Client: The target is a bacterial EVE domain-containing protein.

Its sequence: MARSYFLLKSEPNIWSINQQKIESNKGTLWDGVRNYQAANNLKKMQKGDFCFFYHSNIGKEIVGIVEVIKNAFIDPTDKKKRFVAVQVRFKKMLKKTVSLENIKKKKDLRHLSLIKQSRLSVMPIDSKSWKIINKMSNINK

The starting minibinder: QSQRGDVSREAAEQRLRDFREGVRERFREFAREFENGEFTEEVEQDMEEFYFAVRRFFRFMREVLRAIAERENQ

A model of the two together, with the target as the first chain:
């Protein structure tokens, strides 16, 4: 089993999960990342990996899942060729969104960079945390 | 194959309103950080990242609006 999991932040008033869904199988380039830790996390992604799509700012909740469809490559928006981009496509909407507030209440999730590093826009999610968050999204099923 | 052609005029207009509000709020935050002497390299990185998100929005919306115009001209 080689699938890894991540989380991507996006401001919903600028780029929402619904816009990502409209791009469908074509997906979008996830470019413009300028934080080195976030860029290093992009470099760890492989085609077929899944990412939570997190609505930041006014949203503060995980709303969906996207799939990595192209490994990291030099970000064409970076003239100095120091940063990377990936390509992702919409995979699914969560049946129930998972708020940051509820994530903070889970003892087993308090280690996540989502809680500890508010400015970090790309982060890994360990397999245990991935399962916990997905279970939270299926409550009331 | 994107679903840009399925976006209604009403949905597109709502997206433009949400976008306008998002940009206004983000610029207020940047201005506050500047006024408070908190305009750090991390904030500059956030501004650059925000710029590329805005660019993605305009590319998306241009195609959506083009598709709406085509439907309305049939």

Consultant: Every structure and outcome here is a computed prediction, with nothing measured in a lab.

Client: Binder Phe19, in helix 1, packs against target Ile14 and shares a backbone hydrogen bond with target Asn13. How does F19L fare against the starting design?

Consultant: It is predicted to fare worse. Leucine keeps the hydrogen bond but loses the packing, perhaps because its branched shape fits poorly. The starting design remains the parent, which only an improved mutant replaces.

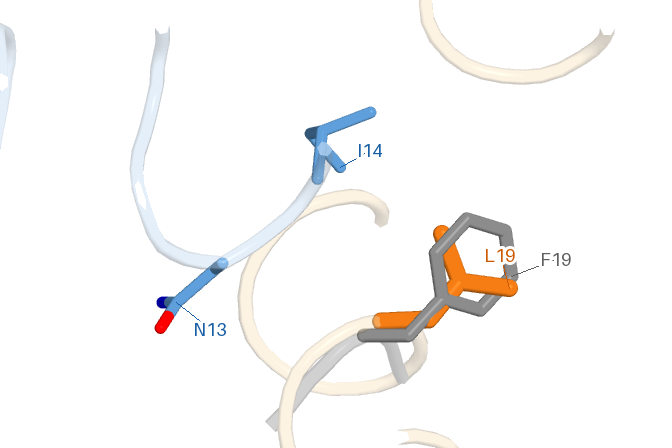
F19L beside target Asn13 and Ile14, with the old side chain gray, the new one orange and target residues blue. Only one of the repeated predictions is pictured each time, with dashes for its possible hydrogen bonds; the text goes by what most predictions agree on, which may be fewer bonds.

Client: Gln3, in the binder's opening loop, meets target Ile22 through packing and a backbone hydrogen bond. Does Q3Y hold the target more firmly?

Consultant: No, about as firmly in the prediction, so the parent stays. Tyrosine keeps both contacts and reaches target Ser24, but two contacts with target Asn13 disappear, possibly offsetting that gain.

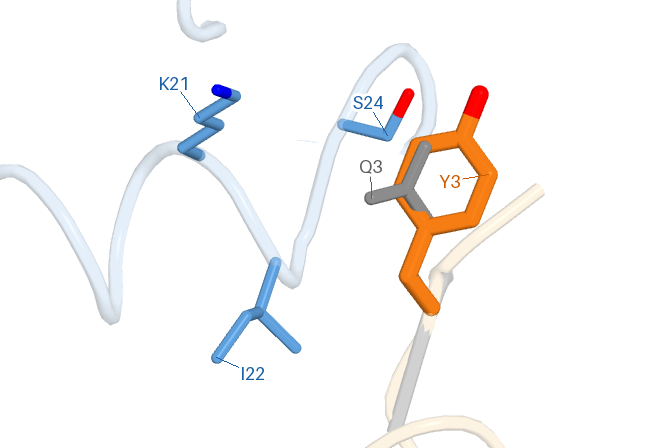
Q3Y with target Lys21, Ile22 and Ser24.

Client: Binder Glu29, in helix 1, only grazes target Asn57. What does E29A do to binding?

Consultant: Nothing notable; predicted binding holds steady. Alanine has no lasting target contact, and the glutamate probably contributes little.

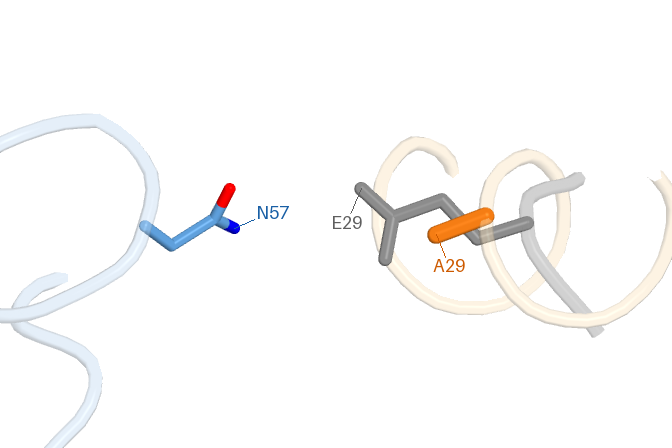
E29A with target Asn57.

Client: Binder Phe52, in helix 2, rests on target Gly32 and Thr77. Should I worry that F52L might wreck binding?

Consultant: No, it is expected to leave binding alone. Leucine covers the same two residues, so a ring seems unnecessary here, although some contacts elsewhere drop away.

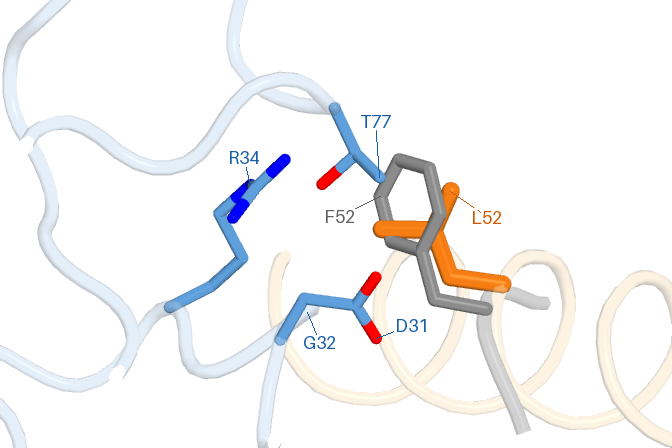
F52L with target Asp31, Gly32, Arg34 and Thr77.

Client: Back to binder Phe19, against target Asn13 and Ile14. How does F19M compare with the parent?

Consultant: It fares better in the prediction and becomes the parent. Methionine only brushes those residues, while binder Val54 now packs against target Ile14 and binder Gln1 hydrogen-bonds to target Ser24. A flexible, unbranched chain may let its neighbours settle as leucine cannot, but its own contacts don't explain the gain.

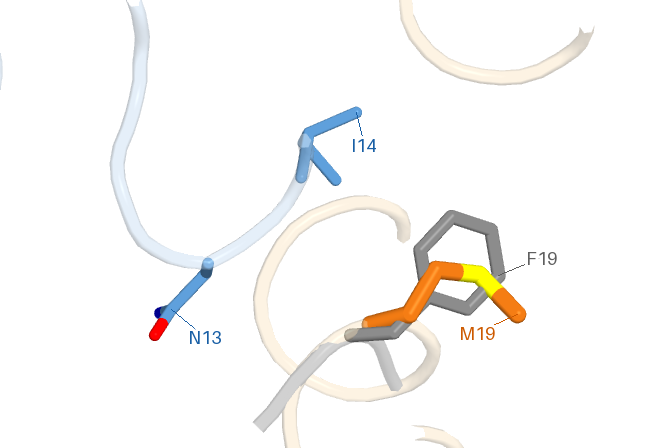
F19M with target Asn13 and Ile14.

Client: Binder Glu48, in helix 2, lies against target Arg34 and forms a salt bridge with it. Does E48S leave the target bound more firmly?

Consultant: No, far less firmly, by prediction. Serine still touches the arginine but is short and uncharged. The lost salt bridge is the likely cause, and a new hydrogen bond from binder Gln45 to target Asn35 doesn't compensate.

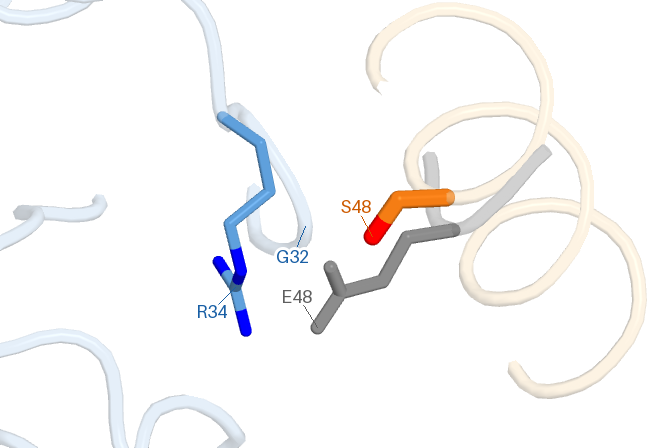
E48S with target Gly32 and Arg34.

Client: Nearby, binder Asp46 forms a salt bridge with target Arg119. What does D46Q do?

Consultant: It greatly weakens predicted binding. The mutant has no reliable placement on the target, so its contacts can't be read. Glutamine is longer and neutral, which suggests that the arginine needs a well-placed negative charge.

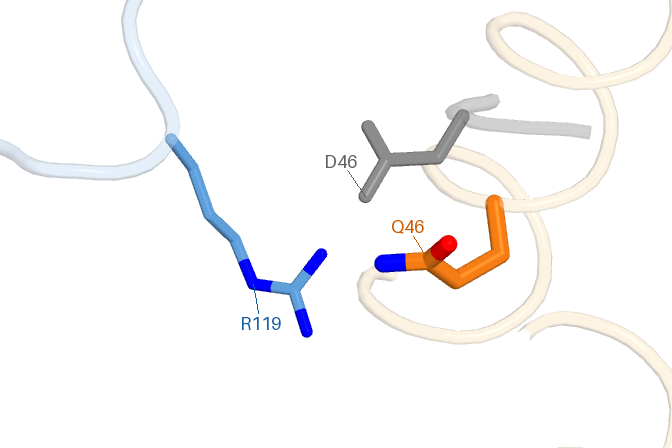
D46Q, laid onto the parent's pose, with target Arg119.

Client: Binder Arg15, in helix 1, hydrogen-bonds to target Gln19 and the backbone of target Pro12 and Asn13. Binder Phe52 sits on target Gly32 and Thr77. Should I fear R15F/F52Y?

Consultant: No, it is predicted to enhance binding, and both mutations join the parent. Phe15 packs against target Gln19 and Ile22, while Tyr52 keeps the old packing and adds a hydrogen bond to the Thr77 backbone. Binder Glu49 also shifts from target Ser121 to Arg34. The new ring or the new hydroxyl could each help, but their effects can't be separated.

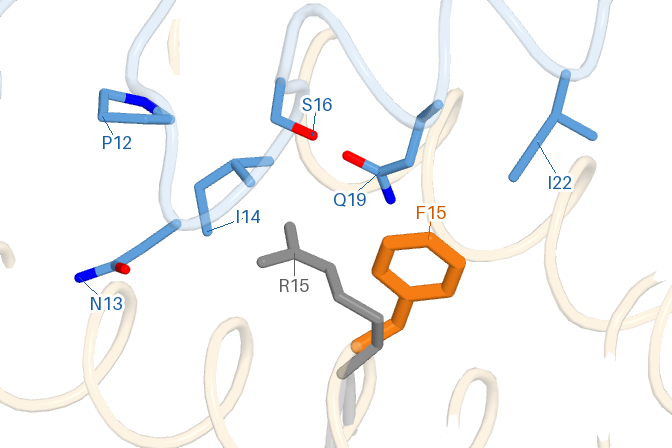
R15F with target Pro12, Asn13, Gln19 and Ile22 among the residues drawn.

Client: Binder Phe60, in helix 2, nestles against target Trp15, Gln19, Ile22 and Glu23. How does F60Y fare?

Consultant: Far worse, according to the prediction. Tyrosine loses Ile22 while keeping the others, and binder Val54 leaves target Ile14. The hydroxyl may be hard to accommodate in this partly hydrophobic site, displacing the ring.

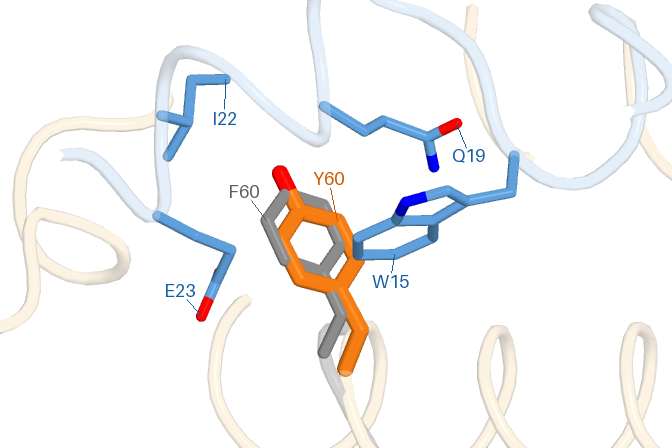
F60Y with target Trp15, Gln19, Ile22 and Glu23.

Client: Binder loop residue Arg4 pairs with target Glu23, close to the like charge of target Lys26. Binder Arg56, in helix 2, lies on target Trp15 and holds target Asp31 by a salt bridge and a hydrogen bond to its backbone. Does R4A/R56Y bind more firmly?

Consultant: No, the modelled hold is far weaker, with no dependable bound arrangement. Losing both salt bridges may outweigh any relief of repulsion, though this mutant can't assign the blame.

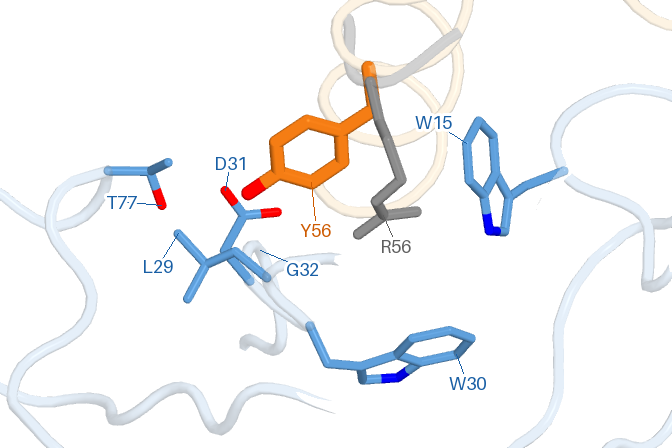
R56Y, laid onto the parent's pose, with target residues including Trp15, Trp30 and Asp31.

Client: In binder helix 1, Phe27 has no stable target contact and Glu33 forms a salt bridge with target Arg119. What does F27L/E33D do?

Consultant: Predicted binding holds steady, and the parent stays. Leu27 also lacks a regular partner, and the shorter Asp33 scarcely reaches the arginine. This bridge appears much more dispensable than the one from binder Asp46.

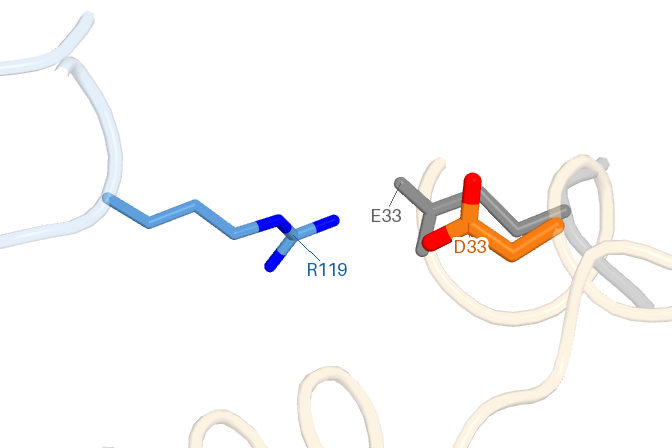
E33D with target Arg119.

Client: R56I changes only binder Arg56, the partner of target Trp15 and Asp31. Should I be worried?

Consultant: Yes, binding is predicted to worsen greatly, leaving no trustworthy pose. Isoleucine, like tyrosine, cannot form the salt bridge, so arginine's charge and reach probably matter. Losing Arg56 could by itself account for the R4A/R56Y result.

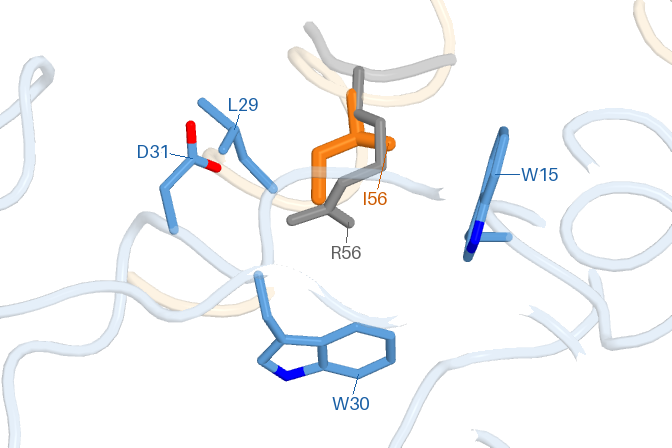
R56I with target Trp15, Leu29, Trp30 and Asp31.

Client: Binder Phe50, in helix 2, presses against target Glu11 and Ile14. How does F50A fare?

Consultant: It is computed to fare worse. Alanine keeps neither contact, and binder Glu42 loses a salt bridge with target Arg119. A methyl group is probably too small to fill the ring's space.

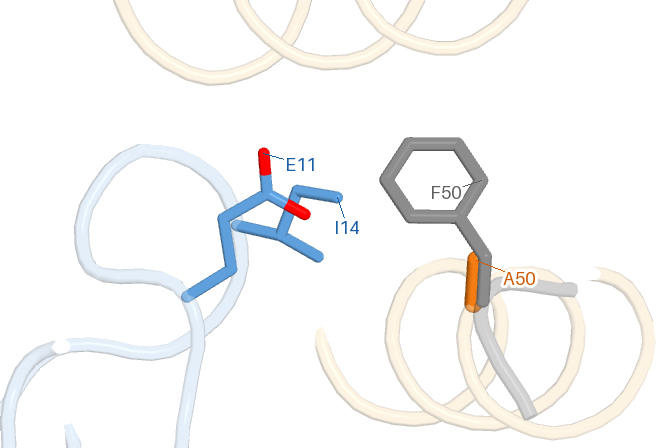
F50A with target Glu11 and Ile14.

Client: Binder Asp46 pairs with target Arg119, and binder Phe60 covers the target patch around Trp15 and Ile22. Is the hold firmer with D46G/F60N?

Consultant: No, it is expected to be far looser. Glycine loses the salt bridge, and Asn60 touches only target Trp15 and Thr28. The binder's opening loop sheds contacts, although binder Arg59 picks up target Leu29 and Asp31. Both positions are sensitive on their own, so either mutation could be responsible.

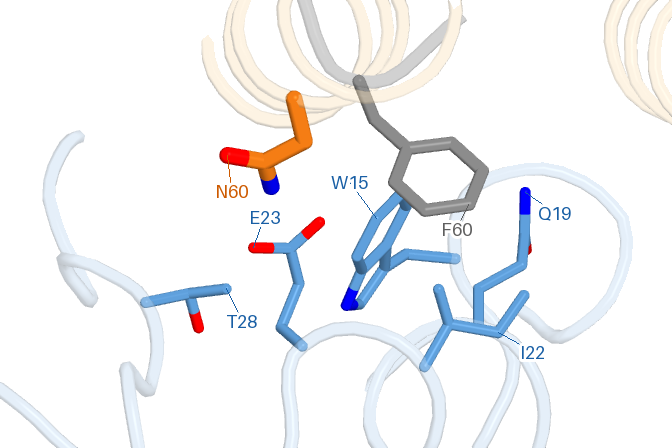
F60N with target Trp15, Gln19, Ile22, Glu23 and Thr28.

Client: Binder Gln45, in helix 2, only skims target Arg34 and Asn35 in this parent. What does Q45A do?

Consultant: It strengthens predicted binding and is carried forward. Alanine packs against Arg34, while binder Glu49 moves from that arginine to target Gly32 and Ser121. A small, helix-favoring residue may permit a closer fit.

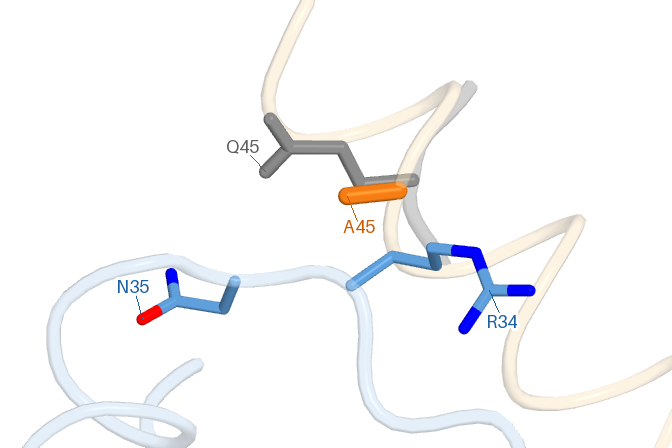
Q45A with target Arg34 and Asn35.

Client: Should I be concerned about F50H, given how binder Phe50 lies on target Glu11 and Ile14?

Consultant: No, modelled binding is about the same, so the parent stands. Histidine keeps the Ile14 packing and hydrogen-bonds to Glu11. Its ring seems to supply the bulk that alanine lacks.

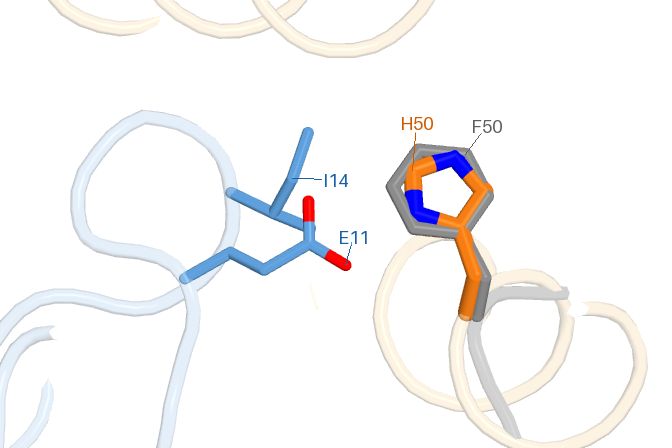
F50H with target Glu11 and Ile14.

Client: Q3P/F50H combines that mutation with one at binder Gln3, which packs and hydrogen-bonds with target Ile22. How does it fare?

Consultant: About equally, by prediction, and neither mutation is kept. His50 behaves as before. Proline, which has no backbone NH, loses the hydrogen bond and hardly meets Ile22, suggesting that this loop contact matters little.

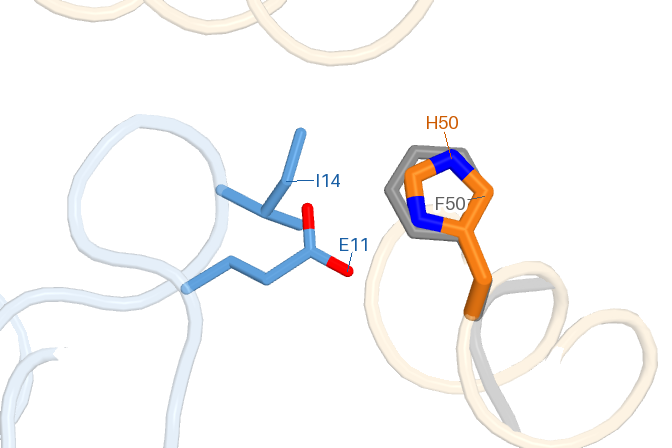
F50H in the double mutant, with target Glu11 and Ile14.

Client: Binder Phe57, in helix 2, leans on target Ile14. Does F57H bind more firmly?

Consultant: No, just as firmly in the prediction. Histidine retains the packing and hydrogen-bonds to the Ile14 backbone and target Gln19. Those bonds may only repay the cost of taking a polar ring out of water.

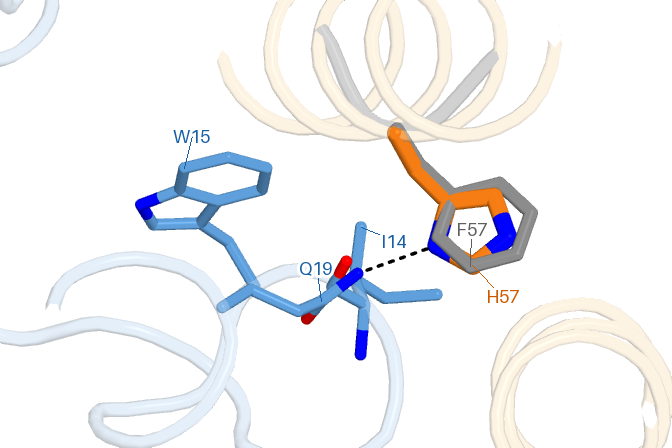
F57H with target Ile14, Trp15 and Gln19.

Client: Binder Phe15 rests against target Gln19 and Ile22. What does F15Y do?

Consultant: Nothing notable is predicted. Tyrosine keeps both contacts, and its hydroxyl apparently adds little. Binder Phe60 loses touch with target Glu23 at no evident cost.

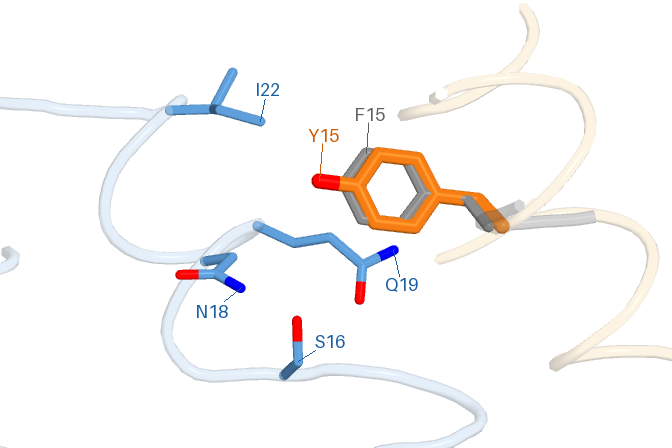
F15Y with target Ser16, Asn18, Gln19 and Ile22.

Client: Which design is best overall?

Consultant: The one carrying R15F/F19M/Q45A/F52Y, which is predicted to bind far better than the start and has a confidently modelled interface.

Its sequence: QSQRGDVSREAAEQFLRDMREGVRERFREFAREFENGEFTEEVEADMEEFYYAVRRFFRFMREVLRAIAERENQ

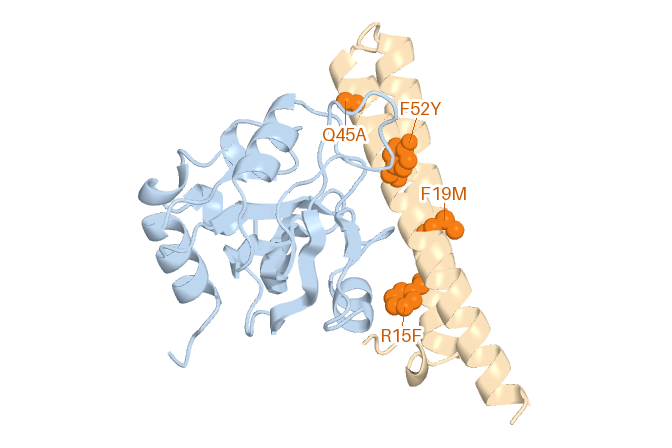
The final complex, with the target pale blue, the binder pale orange and side chains that differ from the start as orange spheres.

Client: So what does this target want from a binder?

Consultant: The predictions favor charged anchors along binder helix 2: Asp46 for target Arg119, Glu48 for target Arg34, and Arg56 for target Asp31 and Trp15. They also favor phenylalanine at binder position 60 and a ring at 50, where phenylalanine or histidine covers target Ile14.

Around that core, the favored binder has methionine at 19, alanine at 45, and Phe15 together with Tyr52, with tyrosine serving about as well at 15. Binder positions 3, 27, 29, 33 and 57 tolerate the mutations tried.

Avoid neutralizing the anchors, adding a hydroxyl at 60, shrinking 50 to alanine or placing leucine at 19. Extra hydrogen bonds alone need not improve predicted binding.